Designing a minibinder for a Flavobacterium DUF4296 protein

The target is a DUF4296 domain-containing protein from Flavobacterium: MMKNVSLFITIVAMVISCNKRPVEKPENLIPRDKMVDVIYDLSVLDALKSQRPIYLEQNNINPRTFVFEKYKIDSLQFAKSDQYYASDLTEYKKMYDEVSHRLEERKKEADKALEKQGLQPPSDPDAPMVR

We start from this 71-residue minibinder: QINDDLLLSQVLNYAPKKMKKLEKLLDYFQKNGMPPLAAAAMDFLFDTDDDDELSVEELAARFFEAYAKKQ

None of these binders has been made or tested, so every structure and every effect on binding is a prediction.

Step 1. We begin with Met19Ile, and by the model the design is more likely to bind. In the binder's first helix, methionine rests against target Tyr96, and isoleucine keeps that partner. The contacts alone don't explain the gain, though a shorter, branched side chain may fill the space with less flexibility to lose. This design becomes the parent, on which the next edits are made.

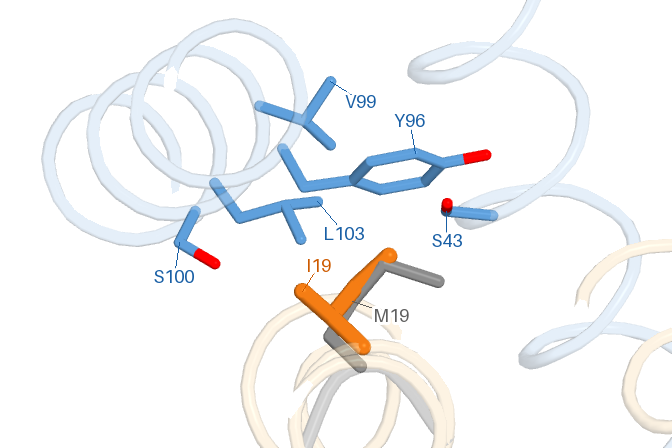
Met19Ile, with the old side chain in gray, the new one in orange, and target residues including Ser43, Tyr96 and Val99 in blue. Throughout, dashed lines are the polar contacts of just the one model drawn; the description keeps to bonds found in a majority of the models.

Step 2. Leu12Met/Glu23Arg/Gly33Pro makes binding less likely in the model. In the first helix, Met12 keeps leucine's contacts with target Arg106 and Lys107 and adds Val44 and Leu103. Arg23 turns a like-charge encounter with target Asp97 into a salt bridge and hydrogen bonds to Ser100. That sounds attractive, but binder Asp5 and Val11 lose some packing. Loop position 33 has no lasting target contact either way, although proline could strain a turn that glycine allows. We can't separate these effects, and the parent stays.

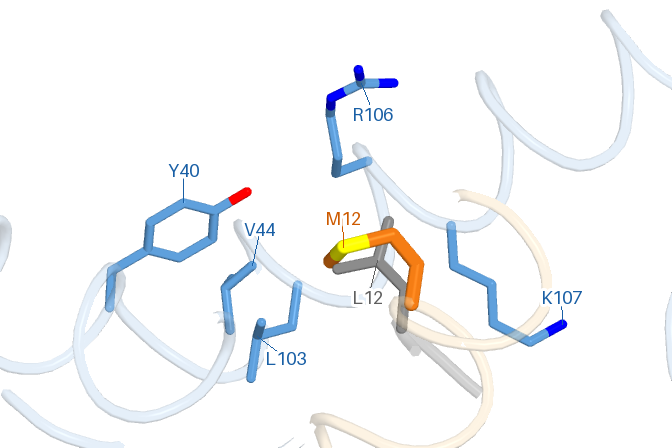
Leu12Met among target Val44, Leu103, Arg106 and Lys107.

Step 3. With Pro36Asn, the model finds the design more likely to bind. Neither residue at this position in the second helix holds a steady contact with the target, so the interface offers no direct explanation. Removing proline may let the helix settle differently. We carry Asn36 forward with Ile19.

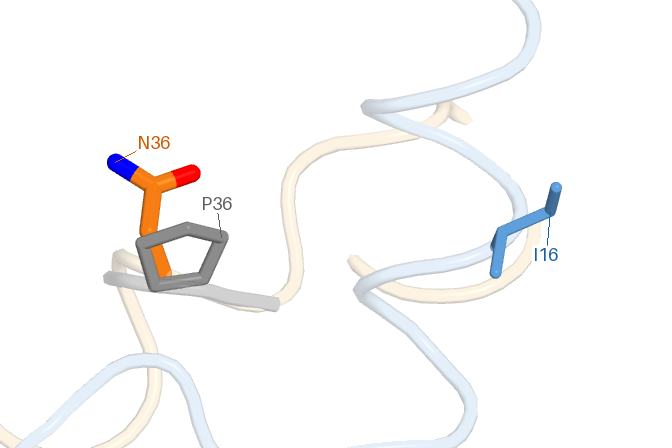
Pro36Asn, shown with target Ile16.

Step 4. Asn13His/Glu23Met/Ala39Lys is predicted to be less likely to bind than the parent. In the first helix, His13 keeps target Lys107, leaves Pro125, and hydrogen bonds to Asp111 and the Pro122 backbone. Met23 removes the negative charge near target Asp97 and lies against it and Tyr96. In the second helix, Lys39 keeps alanine's contact with target Gln83 but loses Asp82. The salt bridge from binder Lys17 to target Asp126 also disappears. Perhaps the losses outweigh the new bonds; all three edits are dropped.

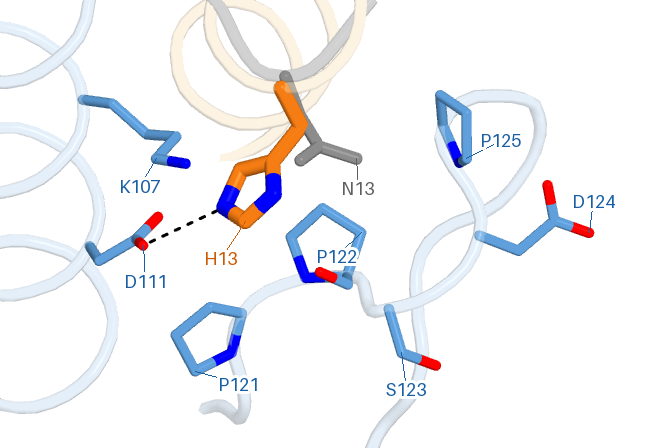
Asn13His beside target Lys107, Asp111, Pro122 and Pro125.

Step 5. After Ser9Tyr/Asn13His/Met42Trp, the design is far less likely to bind, by the model. Ser9, in the first helix, hydrogen bonds to target Asp111. Tyrosine gives up that bond, which His13 now makes, and spreads across target Leu114, Pro121, Pro122 and Pro125. In the second helix, Trp42 trades target Phe78 for Ile39, Leu42 and Tyr96. Three larger side chains may be more than this surface comfortably accommodates, but we can't single one out. We keep the parent.

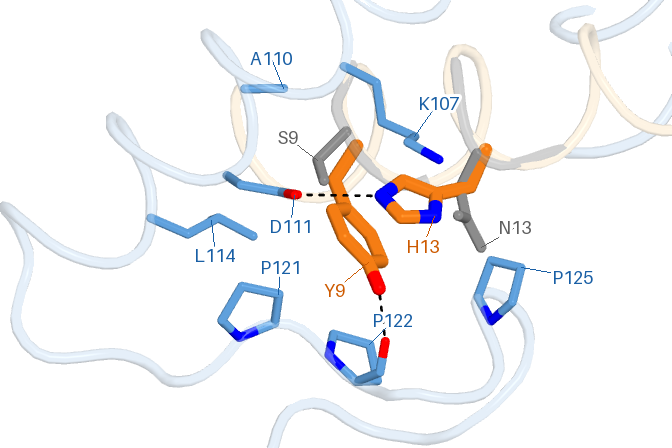
Ser9Tyr/Asn13His with target Lys107, Asp111, Leu114 and Pro122.

Step 6. Leu8Gln/Ser9Ala/Lys17Ala leaves the modelled likelihood of binding about the same. All three sit in the first helix. Where leucine leans on target Ala110, Gln8 only grazes it. Ala9 loses the hydrogen bond to target Asp111 but nestles against Ala110, Leu114 and Pro122, while Ala17 loses the salt bridge to Asp126. Those polar links seem dispensable in this combination, possibly because water competes for them. The edits aren't kept.

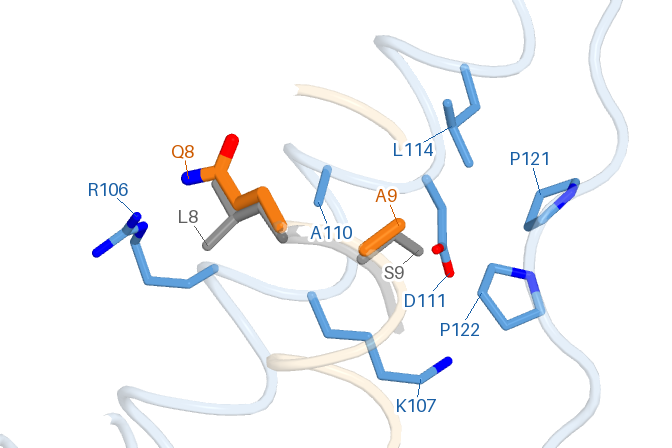
Leu8Gln/Ser9Ala near target Arg106, Ala110, Asp111 and Leu114.

Step 7. For Leu26Phe, binding is predicted to be about as likely as before. This first-helix leucine already touches target Leu89, Tyr92 and Lys93. The ring reaches Tyr96 as well, while binder Gln30 loses its contact with target Leu89. The patch appears to accept either hydrophobic side chain, and Leu26 stays.

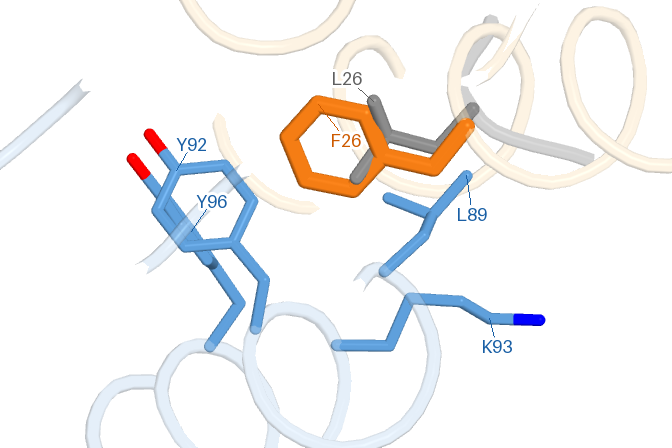
Leu26Phe against target Leu89, Tyr92, Lys93 and Tyr96.

Step 8. Asp5Ser/Asn13Gln/Ile19Tyr gives a design the model considers much less likely to bind. Early in the first helix, Ser5 loses the hydrogen bond to target Gln117 and the contact with Ala113. Gln13 keeps asparagine's partners. Tyr19 retains target Tyr96 and Val99, reaches Leu103 and hydrogen bonds to Ser43. Meanwhile, binder Val11, Lys17 and Met42 each lose an interaction. A bulky ring in the middle of the interface could be shifting the fit, though this step doesn't isolate it. The parent stands.

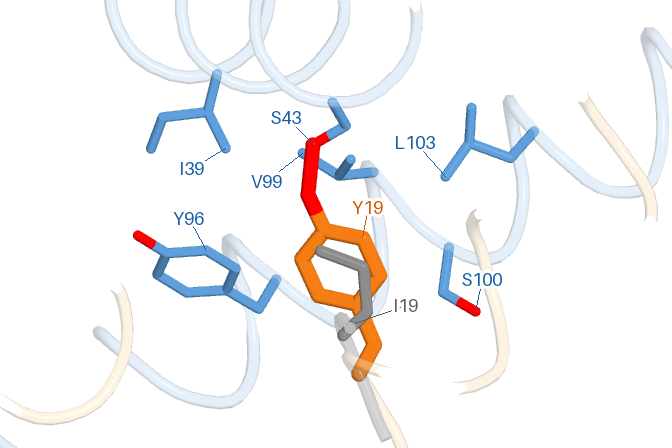
Ile19Tyr among target Ser43, Tyr96, Val99 and Leu103.

Step 9. Leu7Gln makes no appreciable difference to the predicted chance of binding. Leucine here, in the first helix, lies against target Leu48 and Arg52. Glutamine lets go of Leu48 but hydrogen bonds to Arg52, which looks like an even exchange of hydrophobic contact for a polar one. We retain Leu7.

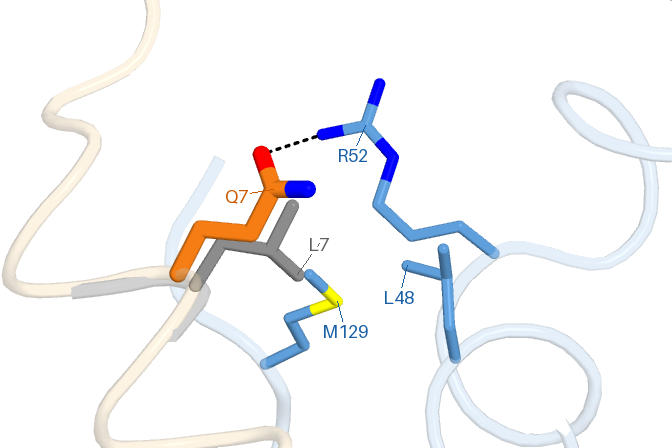
Leu7Gln with target Leu48, Arg52 and Met129.

Step 10. With Ile2Leu/Gln10Glu/Asn13Gln, the design is about as likely to bind as its parent, by the model. Position 2, in the opening loop, goes from no stable contact to brushing target Arg52. In the first helix, Glu10 exchanges target Gln51 and Met129 for Pro122 and a salt bridge to Arg52. Gln13 leaves target Pro125 and bonds to the Ser123 backbone. Polar partners are reshuffled without evident benefit, and nothing is carried forward.

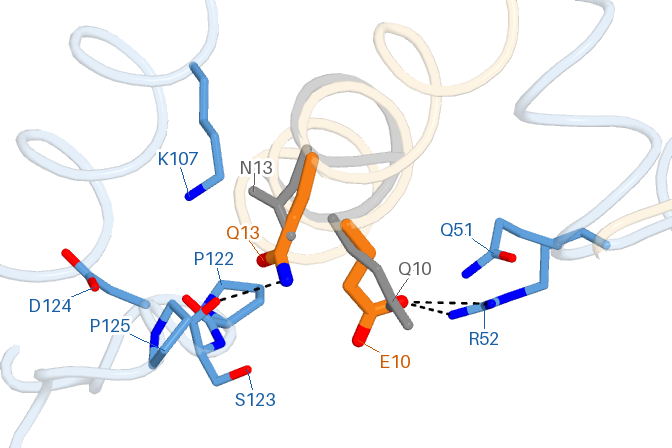
Gln10Glu/Asn13Gln near target Gln51, Arg52, Lys107 and Ser123.

Step 11. Tyr14Ser/Leu22Met/Asp27Glu, all in the first helix, comes out roughly level with the parent in predicted likelihood of binding. Tyr14 covers target Ala47, Ser50, Gln51 and Pro125, a surface serine scarcely reaches. Met22 adds target Tyr92 to leucine's Tyr96 contact, and Glu27 preserves the salt bridge with Lys93. Either the binder's tyrosine matters less than its contacts suggest, or gains elsewhere offset its loss. The parent is unchanged.

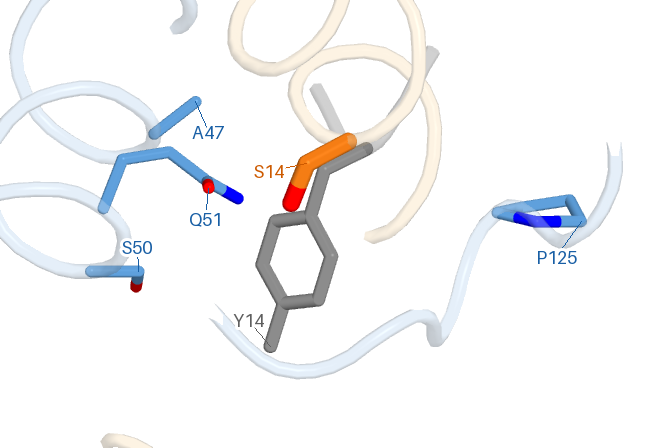
Tyr14Ser facing target Ala47, Ser50, Gln51 and Pro125.

Step 12. Ala38Ser/Ala39Arg/Asp43Glu, in the second helix, makes binding far less likely in the model. Ser38 stays on target Tyr92 and adds a hydrogen bond to the Ala86 backbone. Arg39 forms a salt bridge with target Asp82, which alanine simply touches. Glu43, however, loses aspartate's salt bridge to target Arg64, despite carrying the same charge. That bridge may need the shorter side chain, or the two alanines may allow a closer approach. We discard all three edits.

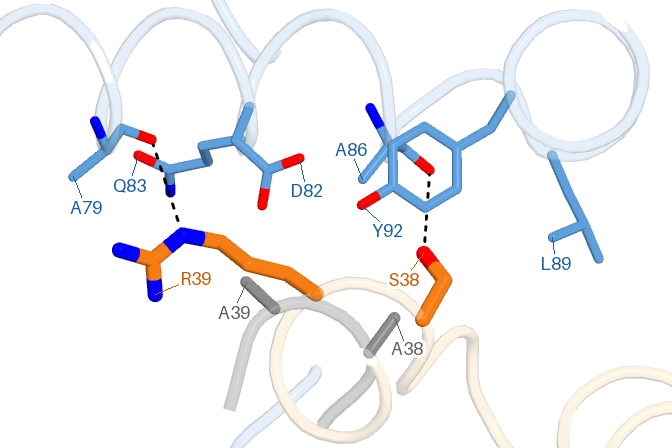
Ala38Ser/Ala39Arg beside target Asp82, Gln83, Ala86 and Tyr92.

Step 13. Gln30Glu/Met42Phe/Leu45Val yields a design that is more likely to bind, according to the model. In the first helix, Glu30 converts a hydrogen bond with target Lys93 into a salt bridge. In the second, Phe42 keeps methionine's partner, target Phe78, and adds Ile39, Leu42 and Arg64. Position 45 makes no persistent target contact before or after. Charge pairing and a better-filled hydrophobic pocket are both plausible causes, and the three edits enter the parent together.

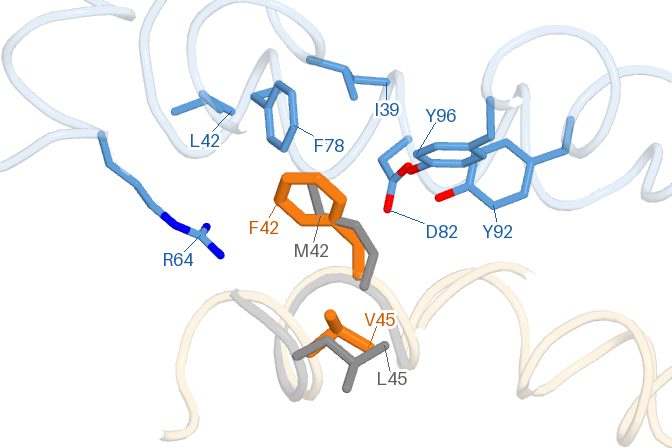
Met42Phe/Leu45Val with target Ile39, Leu42, Arg64 and Phe78.

Step 14. After Asp50Glu, the computed likelihood of binding is essentially unchanged. This loop aspartate only skims target Ser50, and glutamate finds no regular partner. Keeping the charge at such a peripheral position would be expected to matter little. Asp50 remains.

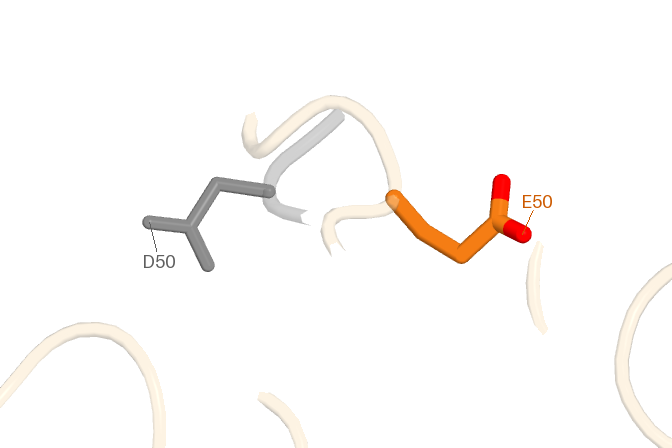
Asp50Glu, with the old binder overlaid on the new pose and no target residue near enough to draw.

Step 15. Ala15Met leaves the design far less likely to bind, by the model. This first-helix alanine sits against target Leu103, and methionine extends to Ser43 and Ala47 too. But its neighbours lose packing: binder Val11 with target Val44, Pro16 with Leu103, and Lys18 with Asp46. Here a single edit is responsible, and the likely reason is that a long side chain wedges apart closely fitted helices. We keep Ala15.

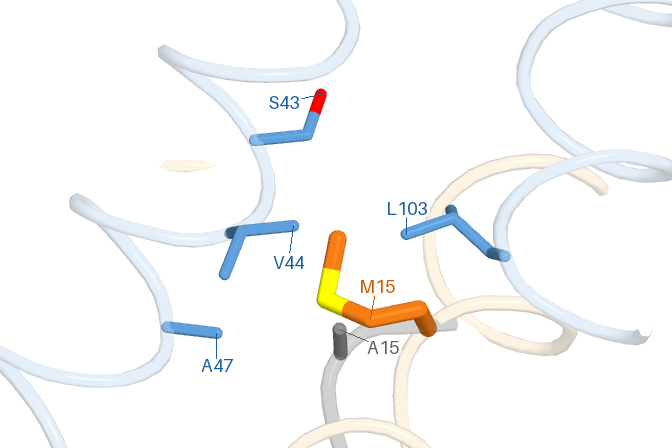
Ala15Met among target Ser43, Val44, Ala47 and Leu103.

Step 16. With Asp5Gln, the model sees binding as about equally likely. Glutamine preserves the hydrogen bond to target Gln117 while giving up the packing against Ala113 and Leu114. Neither that packing nor the negative charge seems essential at this end of the first helix. The parent keeps Asp5.

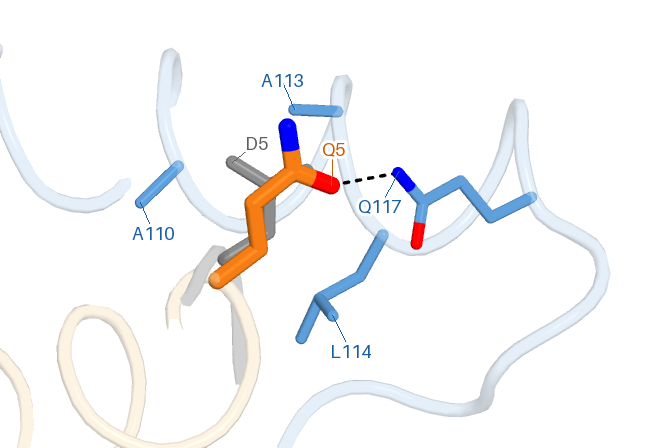
Asp5Gln near target Ala113, Leu114 and Gln117.

Step 17. Phe42Trp is predicted to make the design less likely to bind. Tryptophan still meets target Ile39, Leu42 and Phe78, but exchanges Arg64 for Tyr96. Binder Leu26 loses its own contact with target Tyr96, and Ile19 comes away from target Ser43. The larger ring probably overfills the pocket and disturbs the neighbouring helix, so Phe42 stays.

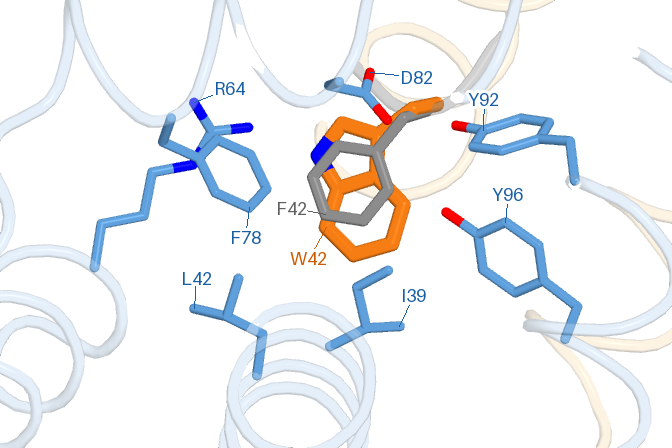
Phe42Trp with target Ile39, Leu42, Arg64, Phe78 and Tyr96.

The best design is therefore the one from step 13, carrying Met19Ile/Gln30Glu/Pro36Asn/Met42Phe/Leu45Val. By the model, it is far more likely to bind than the starting design, and its interface is predicted with confidence.

Here is its sequence: QINDDLLLSQVLNYAPKKIKKLEKLLDYFEKNGMPNLAAAAFDFVFDTDDDDELSVEELAARFFEAYAKKQ

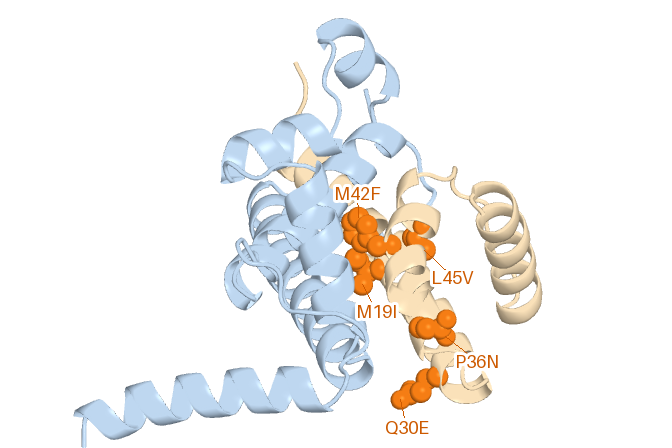
The final complex, with the target in pale blue, the binder in pale orange, and side chains that differ from the start as orange spheres.

So what does this target want? The predictions favor a long first helix with a closely fitted hydrophobic face. Binder Val11 meets target Val44, Ala47 and Leu48, a small Ala15 sits against Leu103, and Ile19, Leu22 and Leu26 gather around target Tyr96. Isoleucine is preferred to methionine at binder position 19, while position 26 takes leucine or phenylalanine. In the second helix, phenylalanine at 42 suits the pocket formed by target Ile39, Leu42 and Phe78 better than tryptophan does, and asparagine is preferred to proline at 36, even without a steady contact.

Around that core, the favored design pairs binder Asp27 and Glu30 with target Lys93, binder Asp43 and Asp47 with target Arg64, and binder Lys18 with target Asp46, although no step isolates these bridges. Binder positions 5, 7 and 50 tolerate the polar replacements tried.

The predictions chiefly discourage excess bulk, most clearly methionine at binder position 15 and tryptophan at 42. Tyrosine at 9 or 19, histidine at 13, replacements for Glu23 and long basic residues at 39 appear only in unfavorable combinations, so they call for caution without being individually to blame. Against this target, an added contact is worth judging by what its neighbours give up.